Engineer: The target is an HPt domain-containing protein from Gillisia: MPELPTLDTIKEISSGDKKFEKRLVSIIKRELPLEIEQYNKDFEADSLKKVADIVHKLNHKINIFGLGEGSRKAVDFENELRSGSSEMKNEFDAILETMSRFLNTL

The starting nanobody, numbered sequentially along its chain, is: EVQLVESGGGLVQAGESLRLSCAASGSIKNALSLGWYRQPPGKQREGVAAIVPLVGDIYAESVKGRFAISKANAKNTVYLQMNSLRPEDTAVYYCKVSDVHGSYWGQGTQVTVSS

Predicted structure:
């Protein structure tokens, strides 16, 4: 069963303060598309070590959305990239698409 | 369970500075958030500033540019530097730490800013 992103972690961090919640969401809305763009650019350049670095950053967003299984896959993908392979790319890209769709509903 | 003790509050004049400290009884290295909240007299508690390692630092609009949050992992301490203080900053200031086990609050330290 595919897991779904939530705001549960963001809401816990914000402790009921709707202004803090909105600021956290706003930061993620700004940063995630830029990080995905950088991910695609680094992959097009076949710079797998740079891809691994941006996957590490993207995993911060995966975690903040409560995607625990996705985060384990991101760690495995990061390790694979640092070893010179990218077989998990399609699986990782699906996680990115899931997060982007979720952000668009906010 | 993490226990938090705030210090550094007091009575100051408008325009002056204070630095608040929040000492934690355990490691704050892996916290999901570390922050300061305040409760002005007769009002609801509101967020002031927070460090959220997975996202970045956030500030209430009313303190942005005047307050700065920081931490020292080796000392298990969170700081709030408060510059250019105004009478409306008068409040009890609370430290909060959140981790995978829950959220923990300090007992608060009073900050009073006279005009």
């Amino acid at each position: 069963m595919p897991e779904l992103p939530t705001l549960d972690t963001i809401k816990e961090i914000s402790s009921g303060d709707k202004k803090f919640e909105k600021r956290l969401v706003s930061i993620i809305k700004r940063e995630l598309p830029l990080e995905i763009e950088q991910y695609n650019k680094d992959f097009e350049a076949d710079s797998l070590k740079k891809v691994a670095d941006i996957v590490h950053k993207l995993n911060h967003k995966i975690n903040i959305f409560g995607l625990g299984e996705g985060s384990r896959k991101a760690v495995d993908f990061e390790n694979e990239l640092r070893s010179g392979s990218s077989e998990m790319k399609n699986e990782f890209d699906a996680i990115l698409e899931t997060m982007s769709r979720f952000l668009n509903t906010l | 369970e993490v226990q938090l003790v705030e210090s550094g509050g007091g009575l100051v004049q408008a325009g002056e500075s204070l630095r608040l400290s929040c000492a934690a009884s355990g490691s704050i290295k892996n916290a999901l958030s570390l922050g300061w909240y305040r409760q002005p007299p007769g009002k609801q508690r509101e967020g002031v500033a927070a460090i959220v390692p997975l996202v970045g630092d956030i500030y209430a609009e009313s303190v942005k540019g005047r307050f700065a949050i920081s931490k020292a992992n080796a000392k298990n301490t969170v700081y709030l530097q408060m510059n250019s203080l105004r009478p409306e900053d008068t409040a009890v200031y609370y430290c909060k730490v959140s981790d995978v086990h829950g959220s923990y609050w300090g007992q608060g330290t009073q900050v009073t800013v006279s005009s």

Analyst: All structures here are computed, and every effect comes from a model's assessment of the predicted interface, not from measurement.

Engineer: What does Ser103Asn do in the nanobody's CDR3?

Analyst: Predicted binding is much weaker. Ser103 hydrogen bonds to the target's Glu12, while the mutant cannot be placed reliably on the target. Asparagine can also donate hydrogen bonds, but its longer side chain may not suit the spacing.

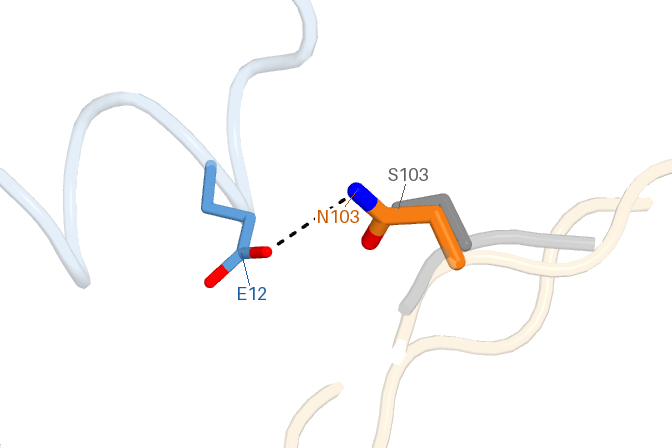
Ser103Asn beside the target's Glu12, with the old side chain gray, the new one orange and target residues blue. Here and below, any dashes link polar atoms that lie close in one sampled model; the text goes by what most predictions agree on, which may be fewer bonds.

Engineer: And Ala50Val, in CDR2?

Analyst: This change is predicted to be deleterious. Ala50 just grazes the target's Phe20, and with valine the binding mode becomes uncertain. There may be too little room for two more methyl groups.

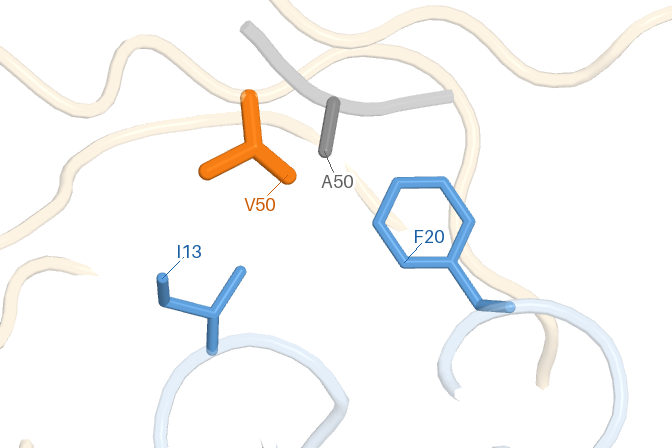
Ala50Val with the target's Ile13 and Phe20.

Engineer: How does Leu54Thr fare in the same loop?

Analyst: Predicted binding is weaker. Leu54 rests against the target's His60 and Ile64, whereas threonine reaches only His60. The binder's Tyr37 and Val55 also lose their packing on the target's Phe20 and Ile27, respectively. The binder's Lys96 gains a salt bridge to the target's Glu12, but that apparently does not compensate for the shorter side chain and lost packing.

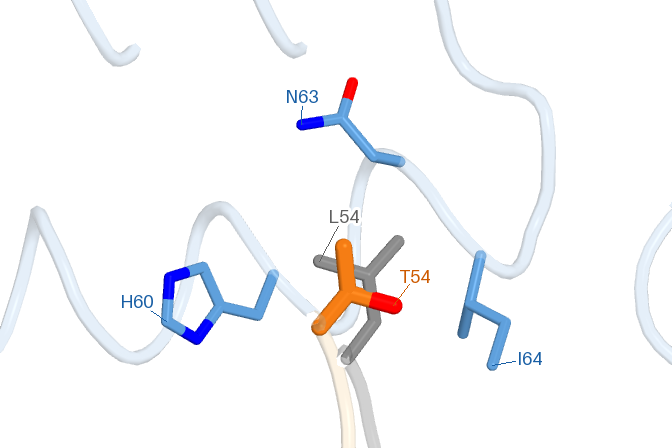
Leu54Thr with the target's His60, Asn63 and Ile64.

Engineer: What happens with Lys96Leu, in CDR3?

Analyst: It is predicted to be strongly deleterious. Lys96 hydrogen bonds to the backbone of the target's Glu12 and Ile13, and both hydrogen bonds to and packs against its Ser15. Leucine has no amino group to make those bonds, which probably explains why no dependable complex emerges.

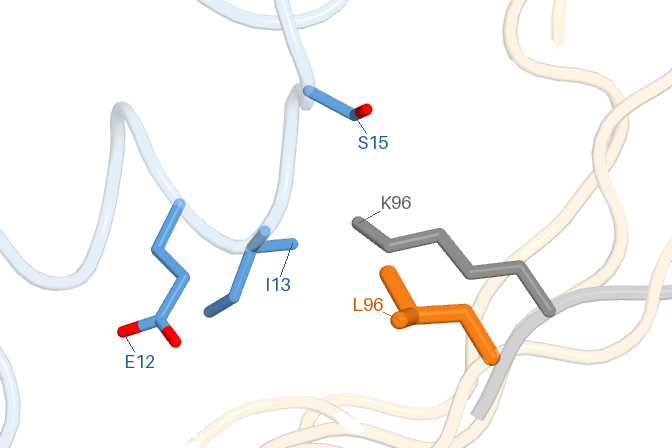
Lys96Leu with the target's Glu12, Ile13 and Ser15.

Engineer: And Lys96Val?

Analyst: Predicted binding is again much weaker, with no clear placement. Valine is shorter still and also nonpolar. Together, the two mutants suggest that this site needs lysine's reach and charged, hydrogen-bonding tip.

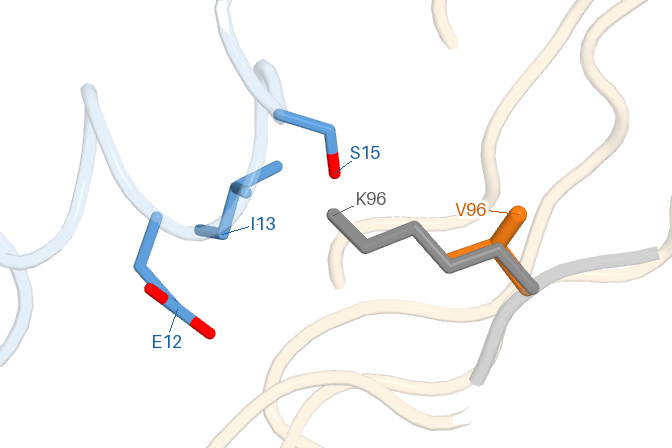
Lys96Val with the target's Glu12, Ile13 and Ser15.

Engineer: What about Asp57Asn, in CDR2?

Analyst: The change is predicted to be deleterious. Asp57 only brushes the target's Ile27, and asparagine makes no consistent contact. So marginal a contact hardly explains the result, though the shapes are similar enough to suggest that the lost charge matters.

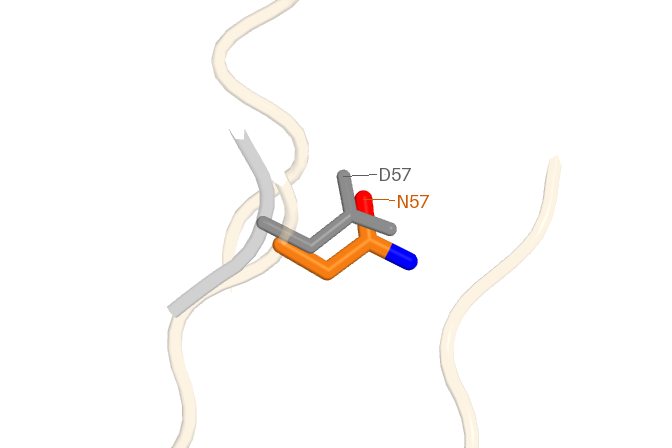
Asp57Asn, with no target residue close enough to be drawn.

Engineer: Next door, what does Ile58Trp do?

Analyst: It makes predicted binding much weaker. Ile58 lies against the target's Phe20 and Leu24, and the mutant has no trustworthy docked arrangement. Tryptophan is hydrophobic enough for that patch, but its rigid double ring is probably too large.

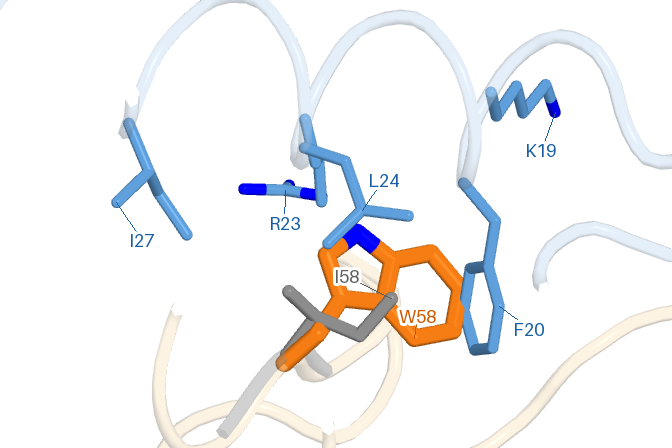
Ile58Trp laid onto the parent's pose, with the target's Lys19, Phe20, Arg23, Leu24 and Ile27.

Engineer: How does Asp57Ser compare with the parent sequence?

Analyst: Predicted binding is far weaker, and the model cannot settle on a complex. Losing aspartate's faint touch on the target's Ile27 seems insufficient to explain that. The carboxylate may help shape CDR2, a role that neither serine nor asparagine would fill.

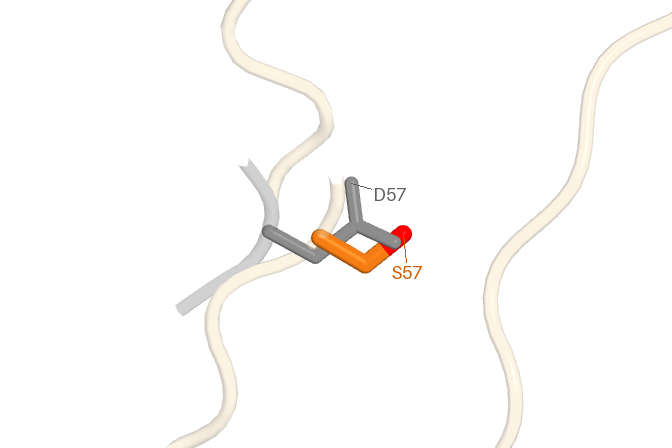
Asp57Ser, with no target residue near enough to show.

Engineer: And Ile58Val?

Analyst: This is predicted to be beneficial, and the mutant becomes the parent sequence. Valine keeps isoleucine's packing on the target's Phe20 and Leu24, although the binder's Tyr37 loses its contact with Phe20. No new contact accounts for the gain. Given the tryptophan result, a compact hydrophobic side chain may simply seat more easily here.

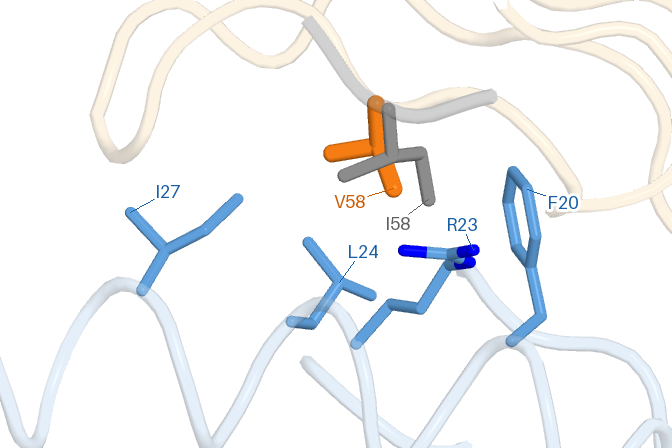
Ile58Val with the target's Phe20, Arg23, Leu24 and Ile27.

Engineer: Moving to CDR1, what is the effect of Ser33Met?

Analyst: Predicted binding is much weaker than for the new parent. Ser33 sits against the target's Ile13, and with methionine the pose is unresolved. Methionine ordinarily pairs well with isoleucine, so I suspect a shortage of space.

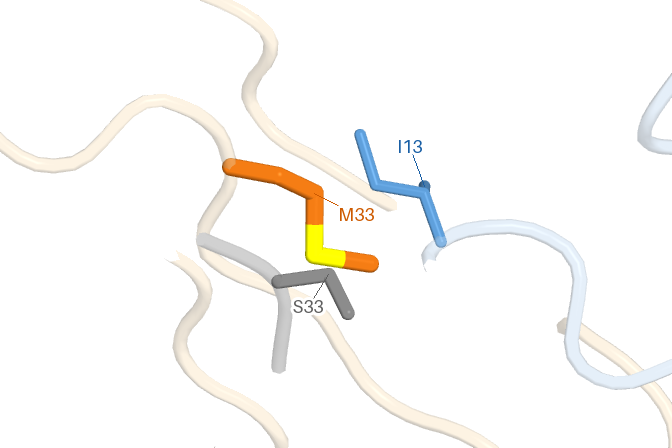
Ser33Met beside the target's Ile13.

Engineer: What about Ser33Glu?

Analyst: It is predicted to be strongly deleterious too, and yields no reliable complex. Glutamate is larger than serine and would bring a charge up to the target's nonpolar Ile13, so both size and chemistry could count against it.

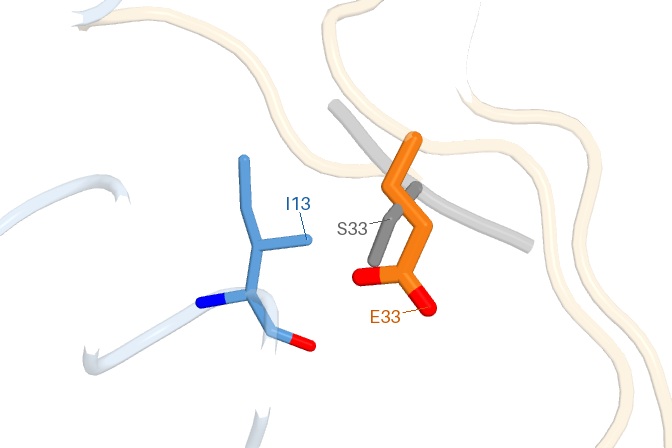
Ser33Glu beside the target's Ile13.

Engineer: And Ser33Trp?

Analyst: Predicted binding is far weaker. Tryptophan keeps the packing on the target's Ile13 and adds its Glu12, so extra contact alone is no guarantee of improvement. Three chemically different, larger residues all fare poorly, suggesting that position 33 needs to stay small.

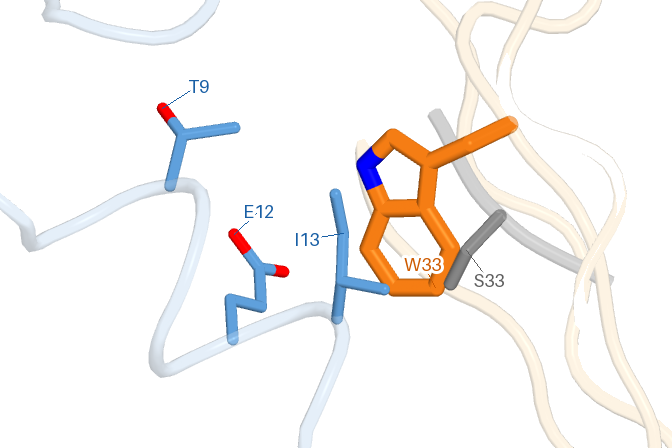
Ser33Trp with the target's Thr9, Glu12 and Ile13.

Engineer: Back in CDR2, what does Val55Thr do?

Analyst: The change is predicted to be highly deleterious. In this parent, Val55 nestles among the target's Leu24, Ile27, Ile28 and Ile64, while the mutant's position on the target is uncertain. Threonine has nearly the same shape but swaps a methyl for a hydroxyl, which is probably costly when packed into such a nonpolar patch.

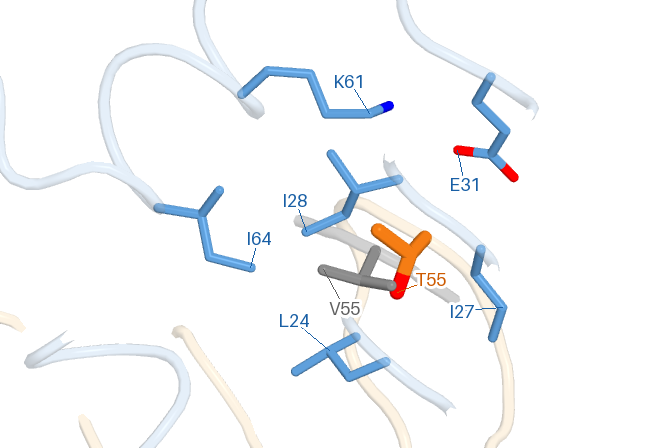
Val55Thr with the target's Leu24, Ile27, Ile28, Glu31, Lys61 and Ile64.

Engineer: How about Pro53Ser?

Analyst: Predicted binding is weaker. Pro53 makes only glancing contact with the target's His60, and serine forms a hydrogen bond to it, but the binder's Val58 loses its packing on the target's Leu24. Proline's ring restricts the backbone, and that support for the loop may be worth more than the new bond.

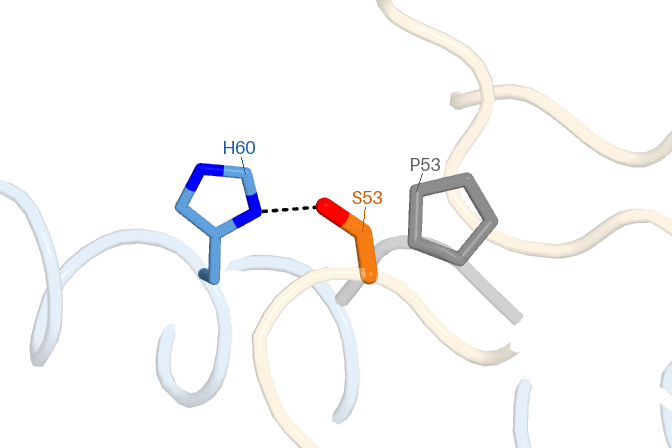
Pro53Ser beside the target's His60.

Engineer: What happens with Gly56Thr?

Analyst: Predicted binding is much stronger, and this becomes the parent sequence, with Val58 retained. Gly56 has no persistent target contact, whereas Thr56 hydrogen bonds to the target's Glu31 through both its backbone and its side chain. An NH and a hydroxyl are natural partners for a carboxylate, so this probably anchors the loop.

The neighboring contacts shift too. The binder's Val52 now packs on the target's Ile64. Its Leu54 leaves Ile64, packs on the target's Lys57 and forms a backbone hydrogen bond to the target's Lys61. Its Val55 loosens its hold on the target's Leu24 and Ile27. The gain may reflect this whole rearrangement.

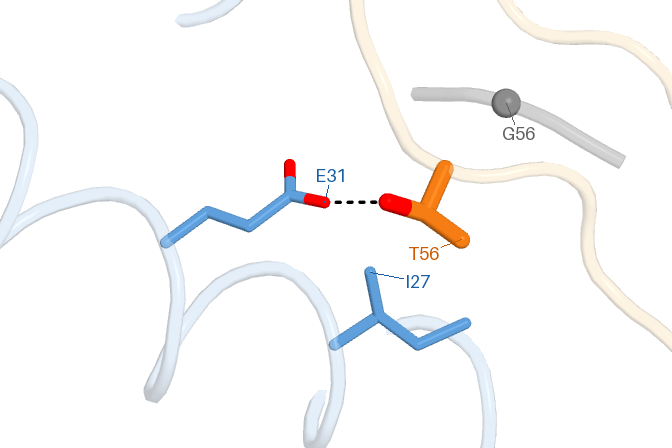
Gly56Thr with the target's Ile27 and Glu31.

Engineer: What does Val55Thr do in this parent?

Analyst: Here it is predicted to be neutral, so valine stays. Val55 now only skims the target's Leu24, Ile27, Ile28, Glu31, Lys61 and Ile64, and threonine makes similarly light contacts, without Leu24 and Ile28. With Thr56 present, position 55 seems less tightly packed and better able to tolerate a hydroxyl. The same change can thus have very different effects depending on its neighbors.

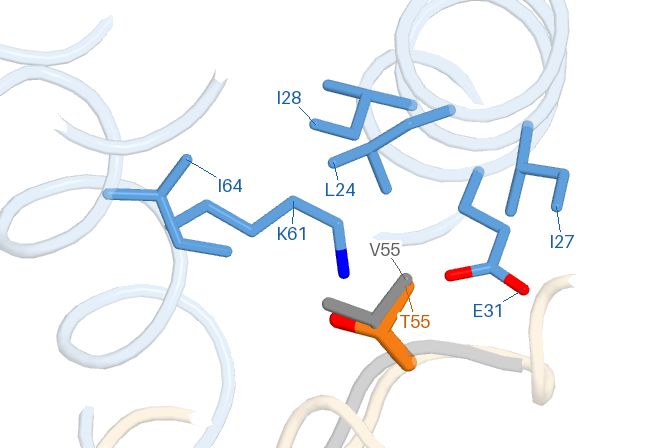
Val55Thr in the Thr56 background, with the target's Leu24, Ile27, Ile28, Glu31, Lys61 and Ile64.

Engineer: And Val52Pro, also in CDR2?

Analyst: Predicted binding is weaker. Val52 packs against the target's Ile13 and Ile64, while proline meets its Leu24 instead. The binder's Pro53 picks up the target's Ile64, and its Leu54 picks up the target's Ile28 and Lys61. However, Leu54 gives up its packing on the target's Lys57 and His60 and its backbone bond to Lys61. Consecutive prolines probably force the loop into a less suitable shape.

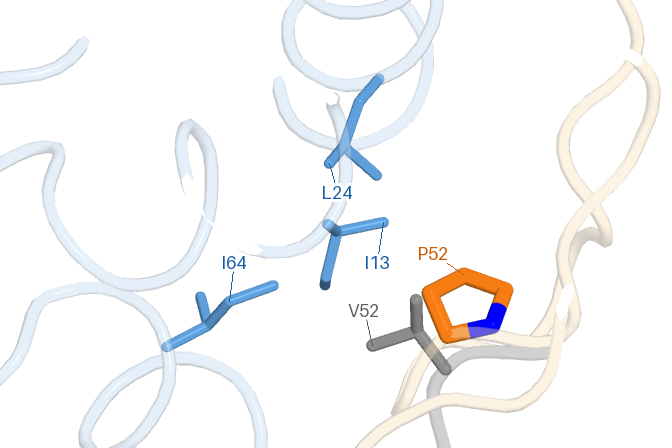
Val52Pro with the target's Ile13, Leu24 and Ile64.

Engineer: What is the effect of Leu54Glu?

Analyst: It is predicted to be beneficial, and it joins Thr56 and Val58 in the parent sequence. Like leucine, glutamate packs on the target's Lys57 and His60 and keeps the backbone hydrogen bond to its Lys61. Unchanged contacts do not explain the gain, and no salt bridge appears at this position. Plausibly, glutamate preserves the reach that threonine lacked in the earlier parent while adding a negative charge near the target's lysines.

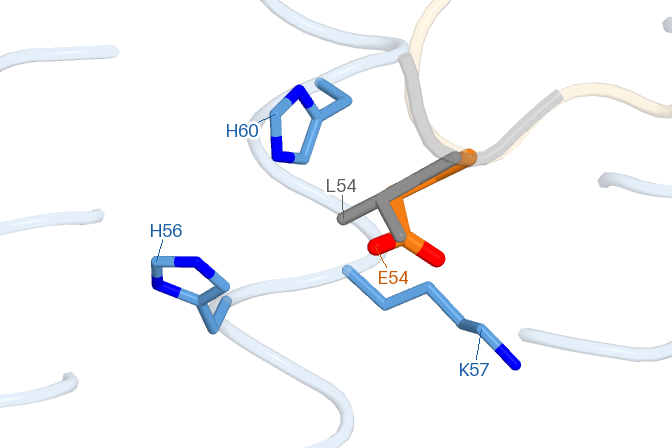
Leu54Glu with the target's His56, Lys57 and His60.

Engineer: And Asp57Ile?

Analyst: Predicted binding is weaker. Isoleucine, like aspartate, scarcely reaches the target's Ile27. The binder's Val55 and Thr56 gain packing on the target's His60 and Ile27, respectively. But its Pro53 loses the target's His60, and its Glu54 loses both the packing on the target's Lys57 and the backbone bond to Lys61. These indirect effects fit the idea that Asp57 supports the loop's shape.

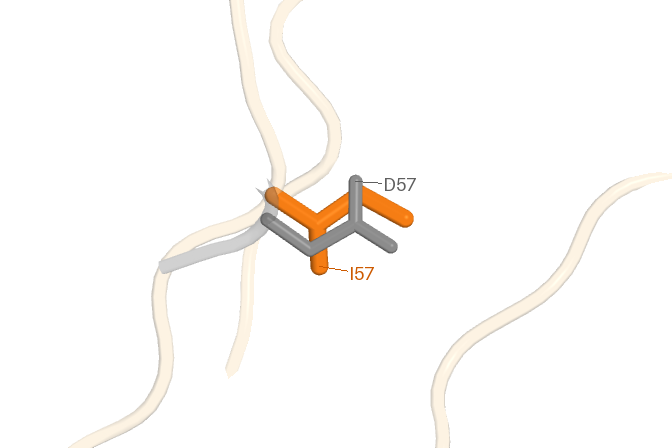
Asp57Ile, with no target residue within drawing range.

Engineer: Which design comes out best overall?

Analyst: The one carrying Leu54Glu, Gly56Thr and Ile58Val, all in CDR2. Its predicted binding is much stronger than the starting nanobody's, and its interface is modelled with confidence.

Its sequence is: EVQLVESGGGLVQAGESLRLSCAASGSIKNALSLGWYRQPPGKQREGVAAIVPEVTDVYAESVKGRFAISKANAKNTVYLQMNSLRPEDTAVYYCKVSDVHGSYWGQGTQVTVSS

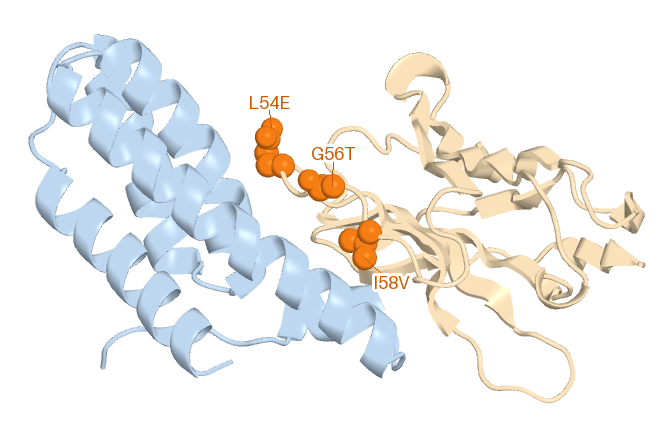
The final complex, with the target pale blue, the binder pale orange and side chains that differ from the start as orange spheres.

Engineer: So what does this target want from a binder?

Analyst: The predictions favor compact hydrophobic side chains against its nonpolar helical surface. The binder's Ala50 meets the target's Phe20, its Val52 meets Ile13 and Ile64, and its Val55 meets Ile27. Its Val58 covers the target's Phe20, Arg23, Leu24 and Ile27. A small residue at binder position 33 suits the target's Ile13.

Around that surface, they favor well-placed polar groups: Thr56 to hydrogen bond with the target's Glu31, Glu54 beside its Lys57 and His60, and Ser103 for its Glu12. The binder's Lys96 forms a salt bridge with that Glu12 and hydrogen bonds to its backbone and to the target's Ser15. Other modelled contacts are untested by any change, including the binder's Tyr37 and Trp105 on the target's Ser15, the backbone bonds from its Gly47 and Tyr59 to the target's Asp17 and Arg23, and its Glu61 salt bridge to Arg23.

In the binder, the predictions argue against added bulk at 33, 50, 58 or 103, a nonpolar residue at 96, proline at 52, and threonine at 54 or at a tightly packed 55. They also favor keeping Pro53 and Asp57, which appear to matter more for the shape of CDR2 than for their own contacts.